# A nanobody against an acidic helical face of MafI

How can a binder bury nonpolar side chains without stripping water from nearby carboxylates and leaving them unpaired? This site on the MafI family immunity protein of Campylobacter concisus posed that problem, with aromatic and aliphatic residues set among glutamates and aspartates.

Target sequence: MIKKDNNLEFIHSILSKLLNNYEEKFTNLKMSDFIKNEMINMDYGEYGVVLEDLCVQLYEYDIKVSVEDFEMIKEAAKIIGINKDVYDFLRLV

Starting nanobody (VHH): QLQLVESGGGLVQAGGSMRLSCAASRNIINFIPGWHRQAPGKQRELVAKINRIGIKYADSVKGRFTISRDNTKNTVYLQMNSLKVEDTAVYYCAAADRDLGTFYWGQGTQVTVSS

Folding the sequences together gives this model.
Amino acid sequence: MIKKDNNLEFIHSILSKLLNNYEEKFTNLKMSDFIKNEMINMDYGEYGVVLEDLCVQLYEYDIKVSVEDFEMIKEAAKIIGINKDVYDFLRLV
Amino acid sequence: QLQLVESGGGLVQAGGSMRLSCAASRNIINFIPGWHRQAPGKQRELVAKINRIGIKYADSVKGRFTISRDNTKNTVYLQMNSLKVEDTAVYYCAAADRDLGTFYWGQGTQVTVSS
């Protein structure tokens, strides 16, 4: 129980940091609503949806993902239980 | 679920051309289709994709490869011209679902470029 609660806090913290890291890039693409909507998904505990949505948009718009951010994505996916096929392609830049 | 099946791979001499096809089991108009490849001992890399802003090519294939799609046939193509030995790899069709974020892969087709 205690470790599960820490995992949810950790996932929330990682995803918030990731959304913040890319907020400017999405604003420049006229997609500021994407970040806003994913923050709403986090309020409902839809962490898997947030991670999947973020990864596909990073892929869609050719947004380079730093090694640090990739490791955060990988760690969050592992805890949430998301298959590596959702994010592993992001290392290809 | 989506199934992707590649065809058209094989052996070709350097300087030659080859066309790969990828048949999707259903409509993929709301997907991001692309081609990736994995050479022996290397990580899988993007070759080309069709996204909302246009077509992205890897620097190593620009001017030689052309990705296209035929939505009426649920098919994605990769025309490869001026092939080099370093283009030798297993080529994978990919489609990313814009709604679900799920990435679908084909099983791959071998392309071997001999000198």

All structures and binding effects here came from prediction rather than measurement. Residues were numbered sequentially along each chain, not by an antibody scheme. Each trial modified the incumbent, the best design so far, and was compared with it.

## CDR contacts around target Tyr59 and Glu60

Trial 1 made the swaps K49N/N51R/A96M/G101F. In CDR2, Lys49 had formed a salt bridge with target Asp62, and Asn51 had hydrogen-bonded to that aspartate and the target's Glu60 backbone. In CDR3, Ala96 had rested on target Tyr59, while Gly101 only grazed the surface. Predicted affinity fell sharply. No reliable pose emerged; disrupted polar pairing was one possible cause.

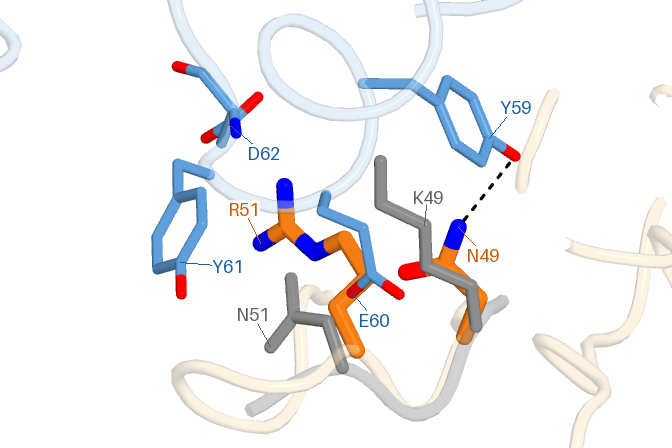
N51R and K49N near target Tyr59, Glu60 and Asp62, with old side chains gray, new ones orange and target residues blue. Dashes in these pictures mark polar contacts in a single prediction; the text follows the consensus of the predictions, so the two can differ.

Trial 2, K56H/D97F/R98Y/L100R, replaced Lys56, which lay against target Asp62, and Arg98, which paired with target Glu60. Asp97 and Leu100 had brushed target Val56 and Glu52, respectively. The calculation strongly disfavored the variant and could not place it confidently, perhaps because tyrosine lacked arginine's charge.

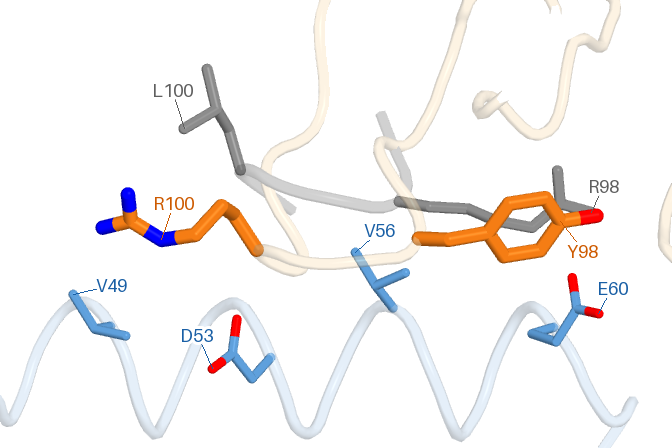
R98Y and L100R with target Asp53, Val56 and Glu60.

Trial 3 changed two of those positions, D97L/R98N, beside target Val56 and Glu60. It was far inferior by the score. The pose was again uncertain, and the shared loss of Arg98 suggested that its salt bridge mattered, although Asp97 had also changed both times.

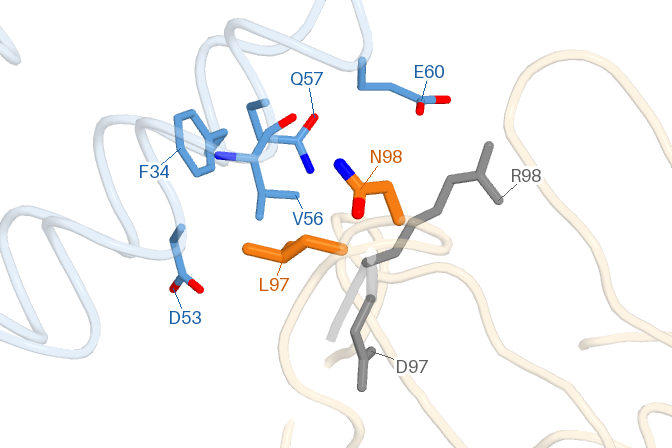
R98N and D97L with target Val56, Gln57 and Glu60.

In trial 4, I32Y/G101L altered CDR1's Ile32, which leaned on target Tyr59 and Glu60, and Gly101, which skimmed target Glu52, Val56 and Val86. The variant was predicted to bind much worse. Either larger side chain might have crowded the helices, but there was no dependable pose to inspect.

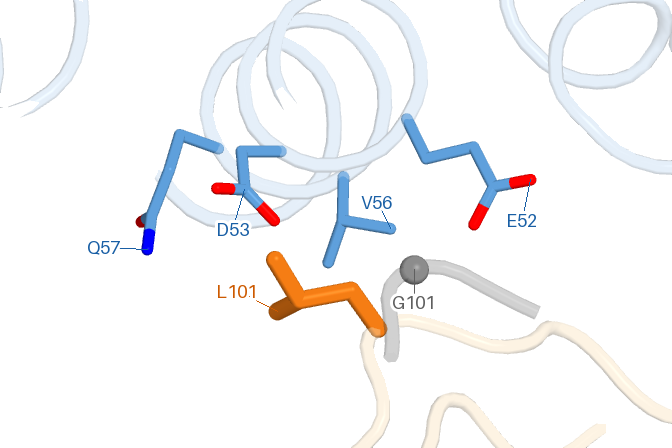
G101L with target Glu52, Asp53, Val56 and Gln57.

Trial 5, K49M/N51H/D97N/L100K, replaced polar partners of target Asp62 along with light CDR3 contacts to target Val56 and Glu52. These swaps were predicted to diminish binding greatly. The geometry was unresolved, though methionine could not have preserved lysine's salt bridge.

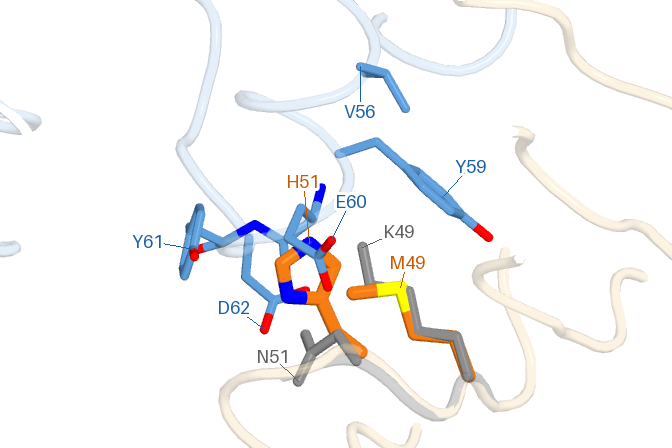
K49M and N51H laid onto the earlier design's pose, near target Tyr59, Glu60 and Asp62.

## CDR3 and the target helices

Trial 6 tested D99Y, where Asp99 had scarcely reached target Asp53. Predicted affinity fell, leaving the starting design as incumbent. Tyr99 made the same marginal contact, so the contacts did not explain the loss.

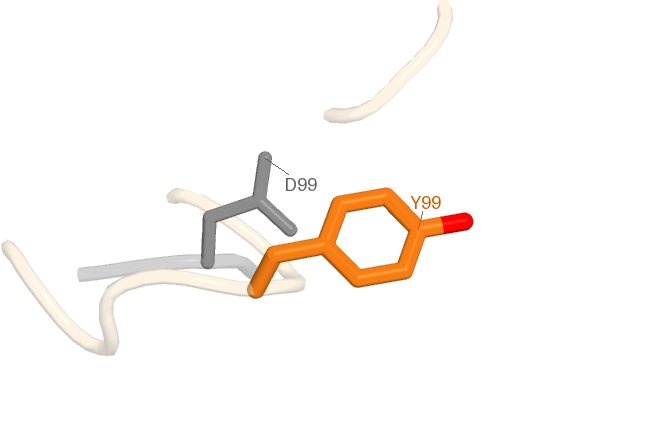
D99Y, with no target residue close enough to be drawn.

Trial 7 tested A96L, where the alanine methyl had touched only target Tyr59. The calculation favored it, and it became the incumbent. Leu96 reached target Val56 and Phe89 as well as Tyr59, and framework His36 gained contact with target Leu92. Leucine probably filled space that alanine had left open, burying more nonpolar surface.

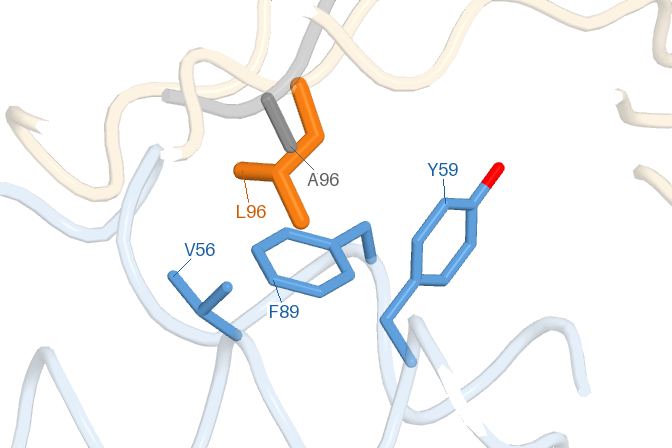
A96L with target Val56, Tyr59 and Phe89.

Trial 8, L96I, exchanged the leucine among target Val56, Tyr59 and Phe89 for its isomer. The result was far inferior by the score. Ile96 touched the same residues, so contacts alone offered no explanation. Isoleucine branches nearer the backbone, which may have spoiled the fit or strained the loop.

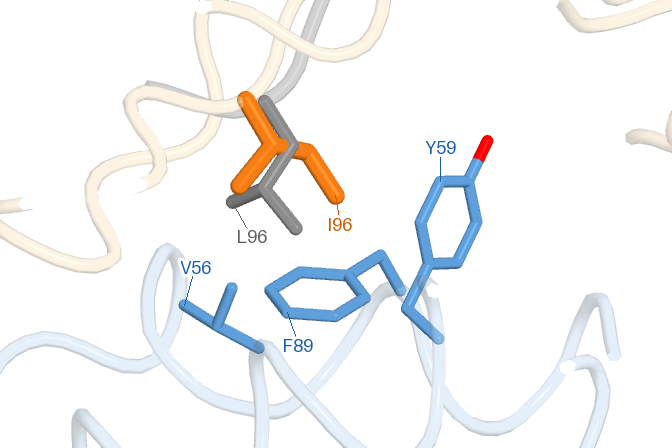
L96I with target Val56, Tyr59 and Phe89.

Trial 9 applied R52G/K56R/L100I/F103Y. Arg52 had lain against target Glu60 and bonded to it through the binder backbone. Lys56 had met target Asp62, Leu100 had grazed target Glu52, and Phe103 had covered target Tyr59 and Phe89. Predicted affinity fell steeply, and no trustworthy pose remained. A looser CDR2 or a hydroxyl forced into nonpolar surroundings could have contributed.

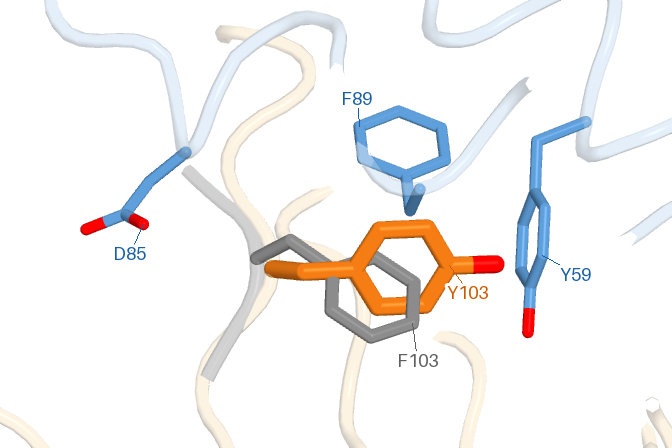
F103Y laid onto the earlier design's pose, near target Tyr59, Asp85 and Phe89.

Trial 10, R52G/L96A/L100D/G101A, changed the Arg52 contact with target Glu60, the leucine on the hydrophobic patch, and two CDR3 residues that hardly met the target. It was strongly disfavored by the calculation. Gly52 kept only the backbone hydrogen bond, Ala96 reached only target Tyr59, and His36 lost target Leu92. Ala101 settled against target Glu52 and Val86, which Asp100 merely brushed. Undoing A96L likely explained part of the loss, and an added carboxylate near this acidic surface may have worsened it.

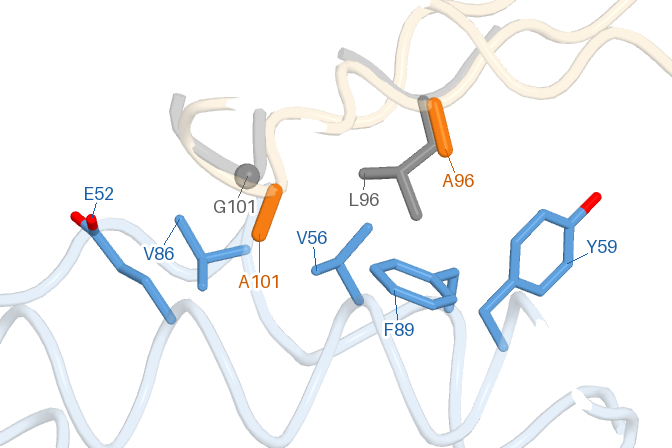
G101A and L96A with target Glu52, Val56, Tyr59, Val86 and Phe89.

Trial 11 made L100S/G101A. Leu100 had lightly touched target Glu52, and Gly101 had skimmed target Val56, Asp85, Val86 and Phe89. The pair was predicted to boost binding and joined Leu96 in the incumbent. Ser100 stayed peripheral, while Ala101 fitted against target Glu52 and Val86. Arg98 gained contact with target Val56, and Phe103 with target Leu92. The added methyl plausibly seated CDR3 more snugly, though neither swap was tested alone.

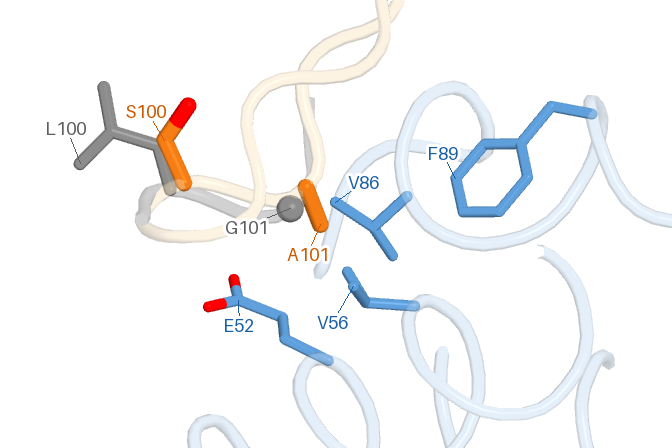
G101A and L100S with target Glu52, Val56, Val86 and Phe89.

## CDR2 and the acidic margins

Trial 12, R52Y/L96T, replaced an arginine salt-bridged to target Glu60 and the leucine touching target Val56, Tyr59 and Phe89. The variant was predicted to bind far worse, and its placement was uncertain. Lost charge was one possible reason; another was that threonine, besides being polar, branches like isoleucine.

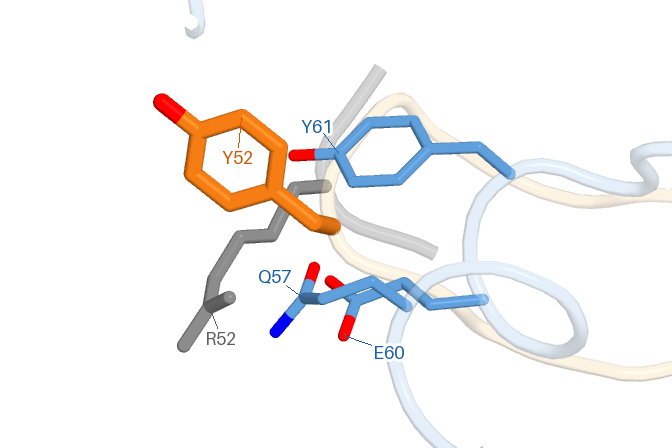
R52Y with target Gln57, Glu60 and Tyr61.

Trial 13 introduced I32M/N51H/R52Y/A101W. The first three positions had all contacted target Glu60, and Ala101 had sat against target Glu52 and Val86. By the score, the variant was greatly inferior. No convincing pose was found, so crowding by tryptophan remained a conjecture.

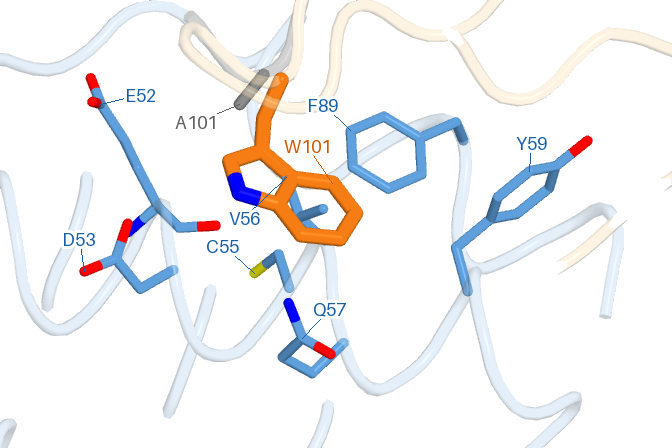
A101W laid onto the earlier design's pose, near target Glu52, Val56 and Phe89.

Trial 14 tested N51S, where Asn51 had hydrogen-bonded to the target's Glu60 backbone and Asp62. Predicted affinity was essentially unchanged, and the incumbent kept asparagine. Ser51 retained the bond and packing with target Glu60 but lost Asp62, suggesting that the latter bond was dispensable.

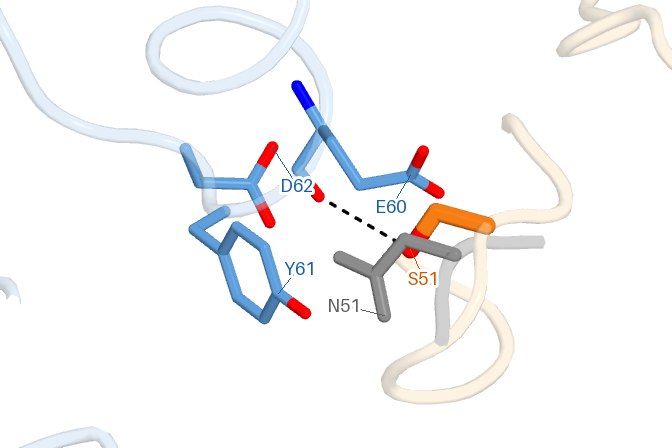
N51S with target Glu60, Tyr61 and Asp62.

Trial 15 combined I29G/I53G/D99S/T102K. Of the old residues, only Ile53 had made a steady contact, with target Tyr61. Predicted affinity rose, and all four swaps were carried forward. None of the new residues touched the target consistently, and Arg52 lost its salt bridge to target Glu60, so contacts did not explain the gain. A more positive net charge may have suited the acidic surface.

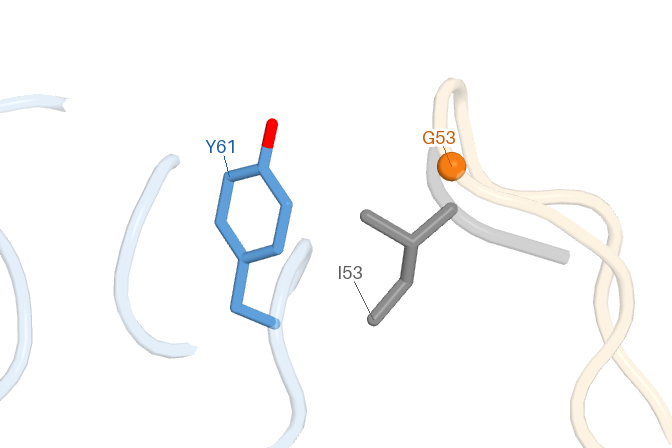
I53G with target Tyr61.

Trial 16 tested K49F. Lys49 had lain along target Tyr59, hydrogen-bonded to its backbone and paired with target Asp62. The swap was predicted to diminish binding severely. Phe49 kept only the packing, and the pose shifted, separating binder His36, Asn51 and Ala101 from target Leu92, Asp62 and Val86, respectively. The ring apparently could stand in for lysine's hydrocarbon stem but not its charged tip.

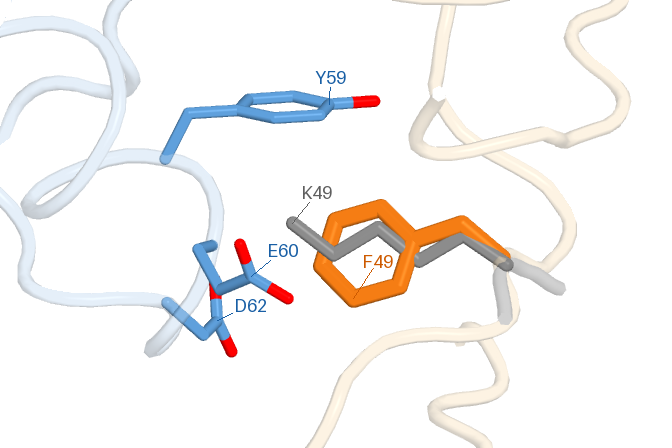
K49F with target Tyr59, Glu60 and Asp62.

Trial 17, I32N/A101R, replaced the isoleucine on target Tyr59 and Glu60 and the alanine on target Glu52 and Val86. The calculation heavily disfavored it. In a shifted pose, Asn32 hydrogen-bonded to target Glu60, while Arg101 lay on target Glu52 and Val56 and paired with Asp53. Binder His36 and Lys49 gained hydrogen bonds, but Asn51 lost its bond to target Asp62, Arg52 its backbone bond to target Glu60, and His36 its contact with target Leu92. The new polar pairs probably could not repay the disturbed fit.

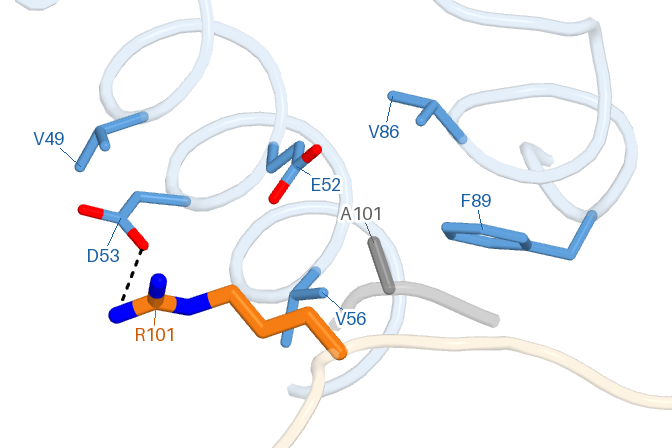
A101R with target Glu52, Asp53, Val56 and Val86.

## The whole interface

The best design came from trial 15. It carried I29G/I53G/A96L/D99S/L100S/G101A/T102K, had a confidently modelled interface, and was predicted to bind far better than the start.

Final sequence: QLQLVESGGGLVQAGGSMRLSCAASRNIGNFIPGWHRQAPGKQRELVAKINRGGIKYADSVKGRFTISRDNTKNTVYLQMNSLKVEDTAVYYCAALDRSSAKFYWGQGTQVTVSS

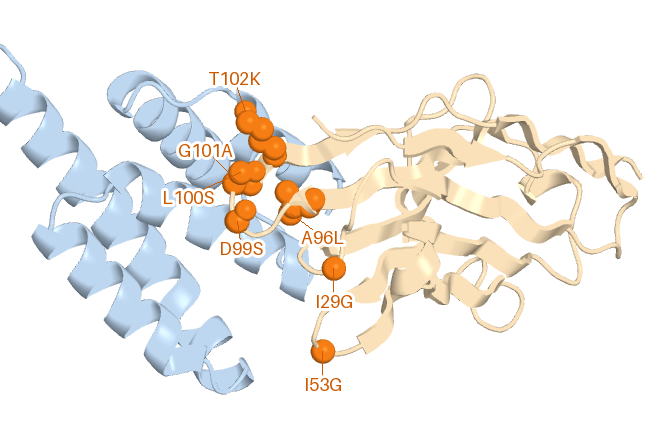
The final complex, with the target pale blue, the binder pale orange and side chains that differ from the start as orange spheres.

The predictions favored close nonpolar cover of target Val56, Tyr59, Val86, Phe89 and Leu92. Leucine at binder position 96 had the clearest support, accompanied by Ile32, a small Ala101, aromatic Phe103, and framework His36 and Trp105. Around target Glu60 and Asp62, the favored designs kept positive Lys49 and Arg98, Lys56, the Arg52 backbone bond, and a compact hydrogen-bonding residue at 51, where serine matched asparagine.

Single swaps argued against isoleucine at binder position 96, phenylalanine at 49 and tyrosine at 99. Bulk at 101 and replacement of Ile32, Arg52 or Arg98 were also disfavored, but were tried only in combinations. Overall, the calculation preferred side chains shaped to the hydrophobic patch, with positive partners kept for the neighboring carboxylates.